Changing a minibinder against an Adhaeribacter SRPBCC family protein

The target was an SRPBCC family protein from Adhaeribacter: MKNHDVFDLTATIEIAKNPEIVFKYLADYTNDCKWRQEINRVEINIGTVAPGSLIIEDSFLSRRVPHYISKLQCQEFWENHRIVSETIQENLFWAKNTRVVEPLPNKAIKVTYQLQFDQSIVKHGLGFQLPKILVKFYTLVTMKKYLRVLRKNLEI

The starting design was a minibinder of 63 residues: MTLEEYEEKLANAKDAEEGILIAIAAYAEYGDDPEAKKLRKKIIKFAKENFDDFDPEDYEDLQ

Computed backbone of the complex, before any changes:
Amino acid sequence: MKNHDVFDLTATIEIAKNPEIVFKYLADYTNDCKWRQEINRVEINIGTVAPGSLIIEDSFLSRRVPHYISKLQCQEFWENHRIVSETIQENLFWAKNTRVVEPLPNKAIKVTYQLQFDQSIVKHGLGFQLPKILVKFYTLVTMKKYLRVLRKNLEI
Amino acid sequence: MTLEEYEEKLANAKDAEEGILIAIAAYAEYGDDPEAKKLRKKIIKFAKENFDDFDPEDYEDLQ
């Protein structure tokens, strides 16, 4: 299942902020457009995210696909620690988003952002297949950029 | 853009983000073209300089 059809990438950042504040920000997926630049908007079918919640993302993949609608369901929710969301079966391409908050000794916290996705979403957005290393490289650079914006927003 | 121009732009990239965008544009234009082999080697080198964790499989499409 792994490695042939799916990318699995992780980036981390340290944020000098209370872990409850950071987690609350991350748990509200409607904030995603404020730190994930490709997100046009997010809707949640139930007020707060909880196991079973539906999360509807509208994201800009490319000029060819300016509105990719992705429907995810919250699979795991551990308050102040961990959120996992995964595309529902009806979604066009599989993806899984994992967000982890861990306190550090120096009053900072570590955010871990893991993104898993079907290779086919890249071809859908671009119209052609991109070599694995370019996809990995682009994705990691982008995830680190997102995390730097996340930190900037939270450390105001 | 010519192969030589892409090679120069990649060599002069200011950071990883600029470099990866140049690499993607080059691949979009030349792909597997045998004449682009030197450029693909430079893209692999650039990636190795910016990543610590490689699987050889990741480079197969560029060699």
């Amino acid at each position: 299942m792994k490695n042939h059809d799916v990318f699995d990438l992780t980036a981390t950042i340290e944020i000098a902020k209370n872990p409850e504040i950071v987690f609350k920000y991350l748990a509200d997926y409607t904030n995603d457009c404020k730190w994930r630049q490709e997100i046009n908007r997010v809707e949640i079918n139930i007020g707060t995210v909880a196991p079973g919640s539906l999360i509807i993302e509208d994201s800009f993949l490319s000029r060819r696909v300016p509105h990719y609608i992705s429907k995810l369901q919250c699979q795991e929710f551990w308050e102040n620690h961990r959120i996992v969301s995964e595309t529902i079966q009806e979604n066009l391409f599989w993806a899984k988003n994992t967000r982890v908050v861990e306190p550090l000794p120096n009053k900072a916290i570590k955010v871990t952002y893991q993104l898993q996705f079907d290779q086919s979403i890249v071809k859908h957005g671009l119209g052609f297949q991109l070599p694995k290393i370019l996809v990995k490289f682009y994705t990691l650079v982008t995830m680190k950029k997102y995390l730097r914006v996340l930190r900037k927003n939270l450390e105001i | 853009m010519t192969l030589e121009e892409y090679e120069e732009k990649l060599a002069n990239a200011k950071d990883a983000e600029e470099g990866i965008l140049i690499a993607i544009a080059a691949y979009a234009e030349y792909g597997d073209d045998p004449e682009a082999k030197k450029l693909r080697k430079k893209i692999i080198k650039f990636a190795k300089e910016n990543f610590d964790d490689f699987d050889p499989e990741d480079y197969e499409d560029l060699q």

Every structure and binding outcome here was computed, not measured.

Trial 1. Our model estimated that I24L/I43N/F51Y greatly diminished binding. In the starting design, our first baseline, the binder's I24 on helix 2 lay against the target's L130 and Y138. Its I43 on helix 3 grazed target L134, and its loop residue F51 met target F137 and L140. The variant could not be placed reliably, leaving no new contacts to interpret. Reshaping one nonpolar side chain and making the others more polar may have spoiled the fit.

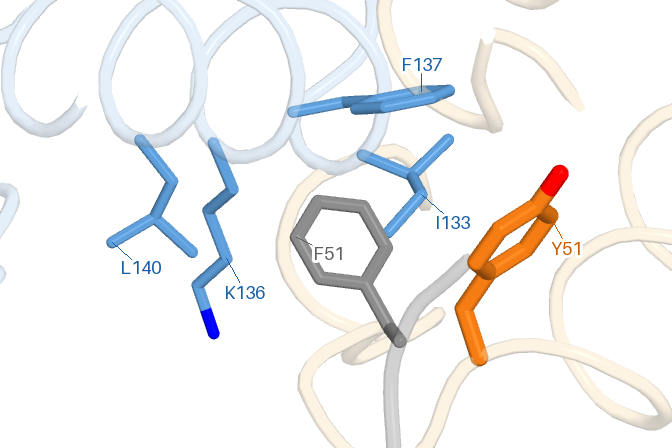
F51Y near target I133, K136, F137 and L140, with the old side chain gray, the new one orange and target residues blue. Dashes in these pictures mark polar contacts in a single prediction; the discussion ignores those that don't recur across predictions.

Trial 2. From what the model said, A28K/A47V/D61E likely enhanced binding, and it became the baseline. On helix 2, K28 kept alanine's contact with target F128. On helix 3, the bulkier V47 stayed against target F137 but left I133. On helix 4, position 61 traded target P131 for a salt bridge to K136, perhaps helped by glutamate's longer reach. The binder also shifted: its Y27, R40 and I44 picked up target F128, L134 and F137, respectively, while its A16, F46 and N50 left F137. No single change could take the credit.

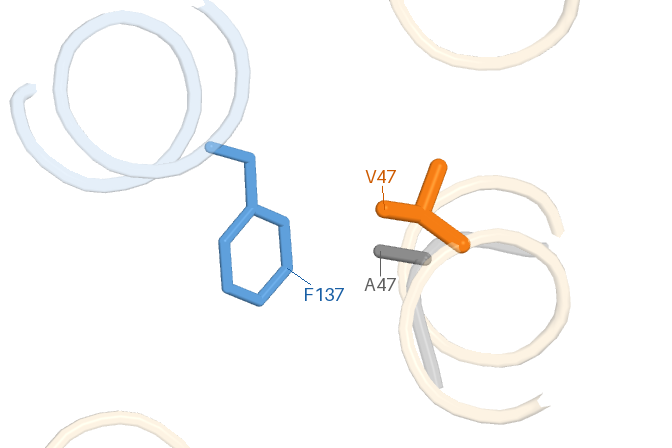
A47V beside target F137.

Trial 3. What A16G/I44V/D58E did to predicted binding, relative to the baseline, was reduce it. The binder's A16 had brushed target V141, and its I44 had rested against I133 and F137, but neither smaller replacement kept a lasting contact. On helix 4, D58 had touched target K136, and E58 formed a salt bridge with it while also reaching I133. The pose moved, and the new charge pair apparently did not make up for lost packing or for glycine's tendency to loosen a helix.

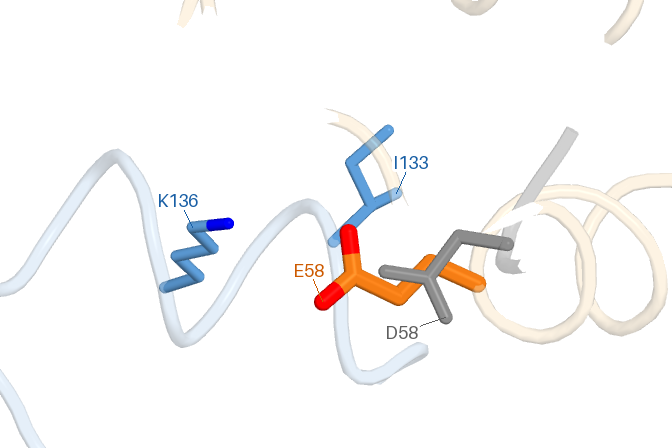
D58E with target I133 and K136.

Trial 4. According to the prediction, A16E/E17F/I20M made the binder far worse at holding the target. On helix 2, E17 had formed a salt bridge with target K145, which phenylalanine cannot do. The binder's I20 had nestled among target L134, F137 and Y138, and A16E put a charge where alanine had skimmed V141. Any of these changes could have hurt, and no dependable pose emerged to tell them apart.

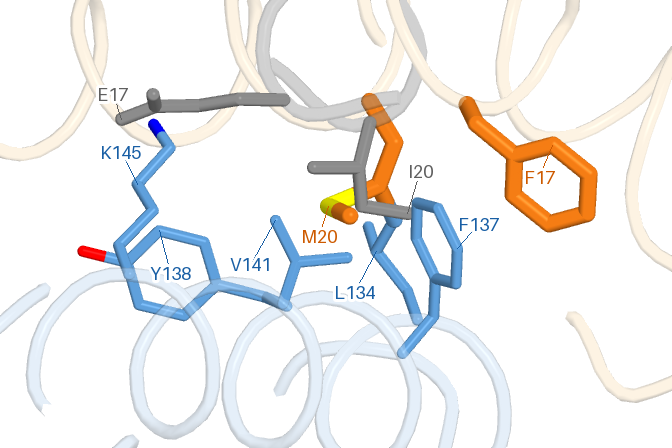
I20M and E17F with target L134, F137, Y138, V141 and K145.

Trial 5. In the I24N/Y27Q/D53H variant, the modelled bond with the target was much weaker than in the baseline. The binder's I24 had covered target L130 and Y138, its Y27 had covered F128, L130 and P131, and its loop residue D53 had made a salt bridge with K144. The model found no convincing placement for the variant. Polar amides are generally poor partners for such an oily surface, and histidine gave up the negative charge.

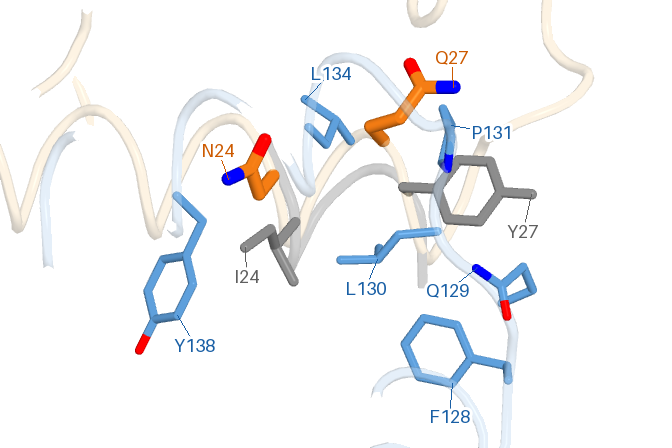
Y27Q and I24N with target F128, L130, P131, L134 and Y138.

Trial 6. Under F54L/E57K, the predicted affinity moved downward. Neither original residue had held a stable contact with the target. In the loop, L54 now reached target I133, while K57 on helix 4 stayed unengaged. As the binder shifted, its F46 and N50 found target F137, but its Y27 lost F128 and its R40 lost L134. This mixed exchange did not clearly explain the decline.

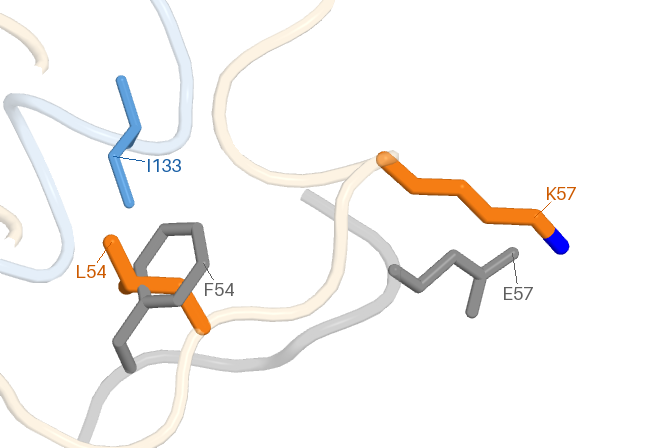
F54L and E57K, shown with target I133.

Trial 7. Our model estimated that V47Y/F54Y sharply diminished binding. The binder's Y47 touched target I133 as well as the F137 that valine had met, and Y54, like the phenylalanine before it, found no regular partner. Meanwhile the binder's Y27, R40 and I44 came away from target F128, L134 and I133. A large ring at 47 may have forced a poorer fit, although that change was not tested alone.

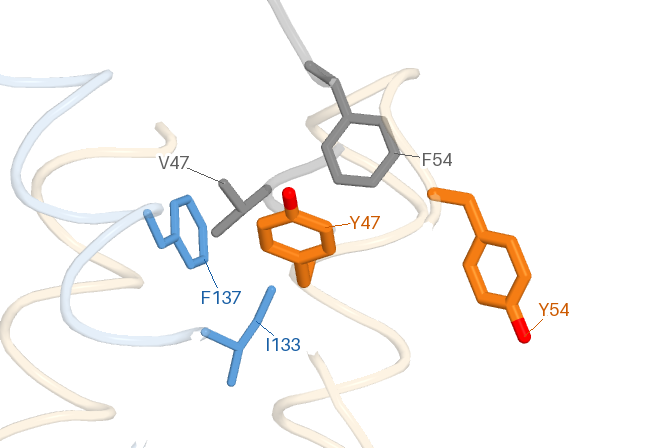
V47Y and F54Y with target I133 and F137.

Trial 8. From what the model said, D58Y/E61S likely weakened binding a great deal. Both acidic residues on helix 4 had engaged target K136, E61 through a salt bridge. Afterward, S61 only skimmed that lysine, and Y58 lay against target T10 and L140 in a shifted pose. Stripping the negative charge from beside K136 was a plausible cause.

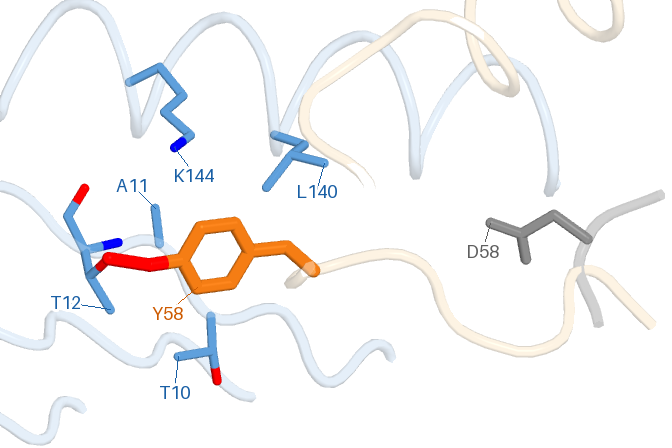
D58Y with target T10, A11, T12, L140 and K144.

Trial 9. What I24V/F51P did to computed binding was reduce it severely. Valine shortened the binder side chain that had reached target L130 and Y138. Proline removed the ring that had lain along target L140, V141 and K144, and would also restrict the loop's backbone. No trustworthy pose remained, so lost packing and a distorted loop were both possible explanations.

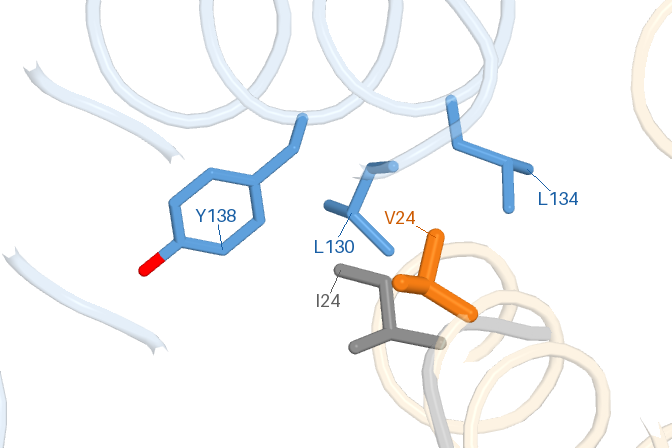
I24V near target L130, L134 and Y138.

Trial 10. According to the prediction, A11E/A16N/Y27I left the binder much less able to hold the target. Position 11 on helix 1 stayed out of the interface, and N16 lost alanine's light touch on target V141. Where Y27 had spanned target F128, L130 and P131, I27 met L126 and F128, and the whole binder sat differently. The tyrosine may have helped set its orientation.

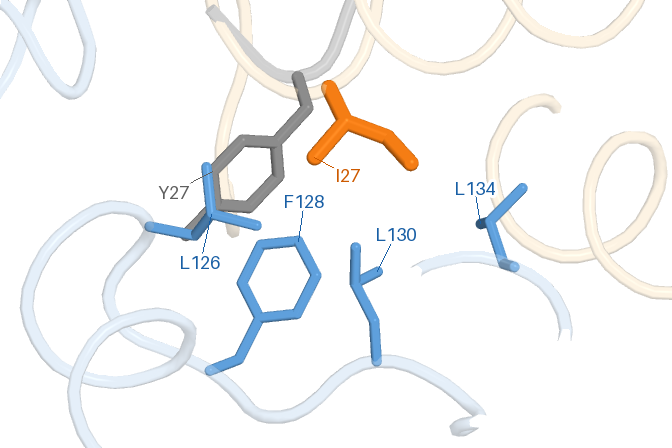
Y27I with target L126, F128, L130 and L134.

Trial 11. In the R40G/F51M variant, the bond with the target was predicted to be far weaker than in the baseline. Glycine erased the contact between the binder's R40 and target L134, and M51 met target F137 in place of L140, V141 and K144. The binder's I44 and K48 also slipped off F137. A glycine may have destabilized helix 3, though its effect could not be separated from the loop change.

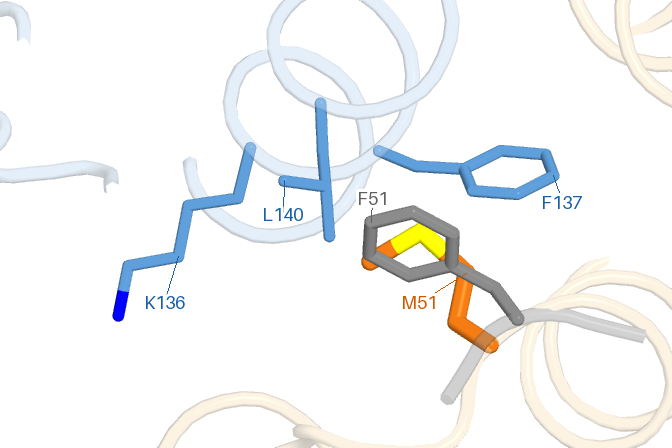
F51M with target K136, F137 and L140.

Trial 12. Under I20V/I44E, the expected affinity moved upward, and this variant became the baseline. The binder's smaller V20 kept target F137 and Y138 but let go of L134, and E44 gave up isoleucine's contacts with I133 and F137. Those losses did not explain a gain. However, the binder settled into a shifted position, bringing its F46 and N50 onto target F137 and its V47 onto I133, which may have seated helix 3 better.

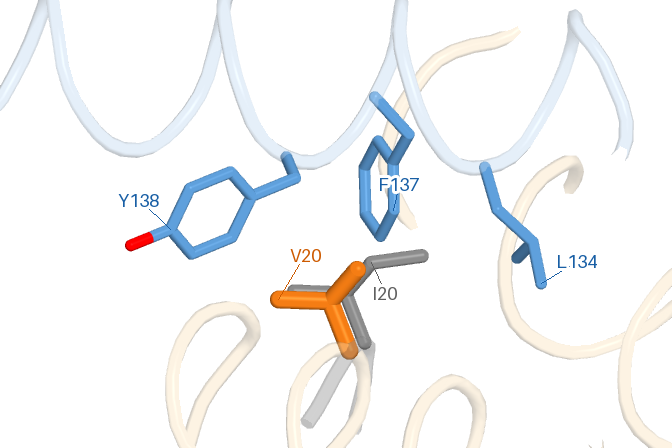
I20V with target L134, F137 and Y138.

Trial 13. Our model estimated that Y27M/Y59M/L62F greatly reduced binding. The binder's Y27 had pressed against target L130, P131 and L134, whereas M27 made only glancing contacts. On helix 4, M59 lost tyrosine's contact with target I133, and F62 kept P131 but also lost I133. The binder's F54, which by now lay against target K136, F137 and L140, pulled away from them. Thinner coverage around P131 and I133 probably contributed.

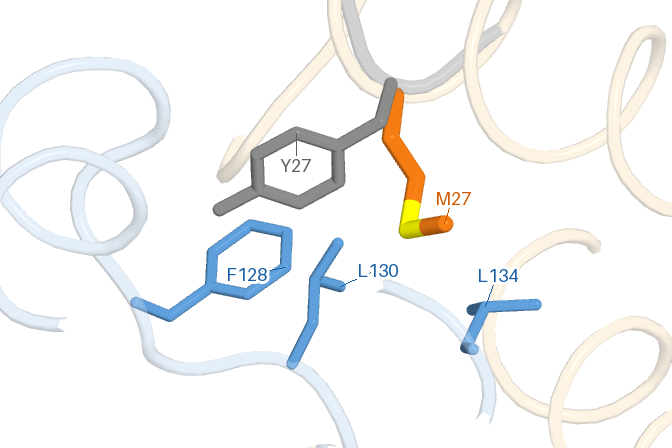
Y27M with target F128, L130 and L134.

Trial 14. From what the model said, E17L/I24E likely diminished binding by a wide margin. Leucine removed the binder's salt bridge to target K145, while glutamate placed a charge where I24 had met target L130 and Y138. Burying a carboxylate against nonpolar side chains is usually costly, so both changes looked mismatched to their surroundings. The model could not settle on a pose.

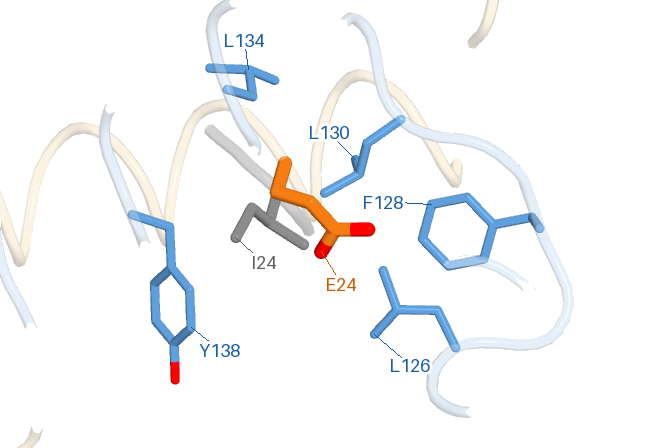
I24E near target L126, F128, L130, L134 and Y138.

Trial 15. What Y27F/Y59Q did to predicted binding was lower it steeply. Though it lacked only a hydroxyl, the binder's F27 left target P131 and L134 for L126 and F128, keeping L130. Its Q59 lost the contact with target I133. In the shifted pose, the binder's E17 also parted from K145, and its I24 from L130. Either tyrosine, or both, may have helped keep the binder aligned.

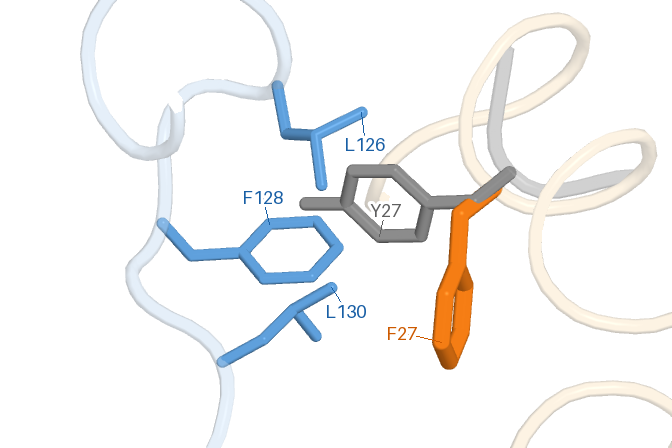
Y27F with target L126, F128 and L130.

Trial 16. According to the prediction, E44I/F51E made the binder better at holding the target, and it became the baseline. Position 44 returned to isoleucine, with no persistent target contact before or after. In the loop, F51 had touched target L140. E51 kept that contact, added F137 and formed a salt bridge with K144. Glutamate seemed to suit this border, offering its carbon stem to the nonpolar patch and its charge to the lysine, though an indirect benefit from I44 remained possible.

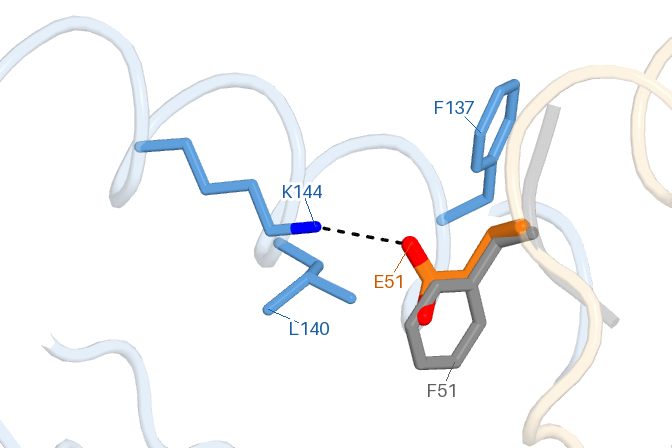
F51E with target F137, L140 and K144.

Trial 17. In the L21E/K28D/E51F variant, the computed bond with the target was weaker than in the baseline. On helix 2, E21 lost leucine's contact with target Y138, while D28 still touched F128 despite the reversed charge. The restored F51 lay against target F137, L140, V141 and K144 but could not form the salt bridge. That loss, the missing leucine or the charge reversal may have outweighed its broader packing.

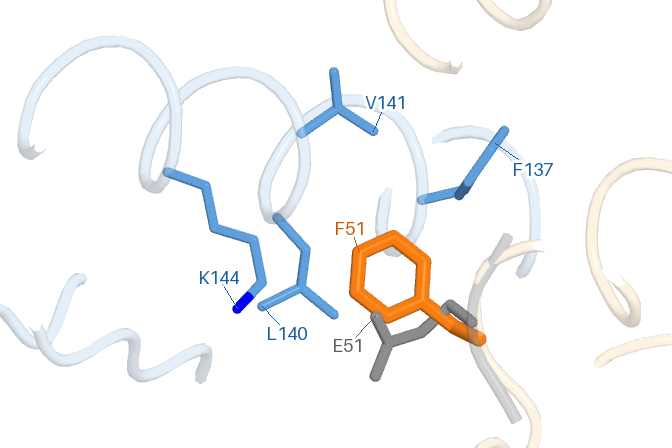
E51F with target F137, L140, V141 and K144.

The best design came from trial 16 and carried I20V/A28K/A47V/F51E/D61E. Its interface was modelled with confidence, and it was predicted to bind far better than the start.

Its sequence was: MTLEEYEEKLANAKDAEEGVLIAIAAYKEYGDDPEAKKLRKKIIKFVKENEDDFDPEDYEELQ

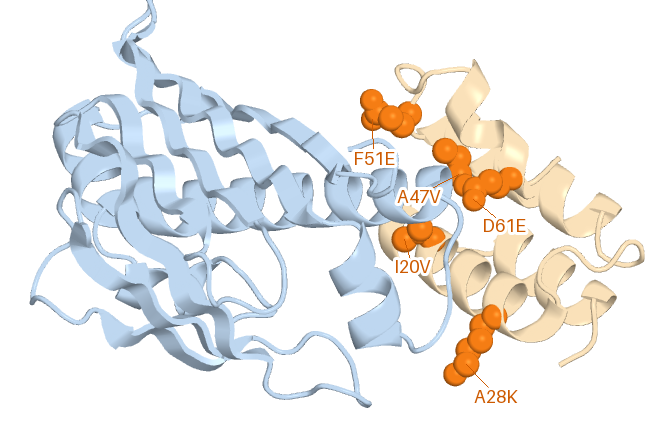
The whole final complex, with the target pale blue, the binder pale orange and the side chains that differ from the start as orange spheres.

For this target, the predictions favored a nonpolar center bordered by acidic residues, with the caution that changes were always tested in groups. On binder helix 2, that meant valine at 20 against target F137 and Y138, leucine at 21 against Y138, isoleucine at 24 against L130 and Y138, and tyrosine at 27 against P131, with lysine at 28 accepted beside F128. The binder's F46, V47, N50 and F54 gathered around target F137, and its Y59 and L62 covered I133.

At the border, the predictions favored acids facing the target's lysines: binder E17 with K145, E51 with K144 and D58 with K136. The binder's E61 ended up hydrogen-bonded to the backbone of target K132. Variants fared worse when they removed these acids, replaced I24 or Y27 even conservatively, introduced glycine into a helix or put a large ring at 47. Overall, the predictions favored keeping the central contacts nonpolar and placing negative charge where a target lysine could meet it.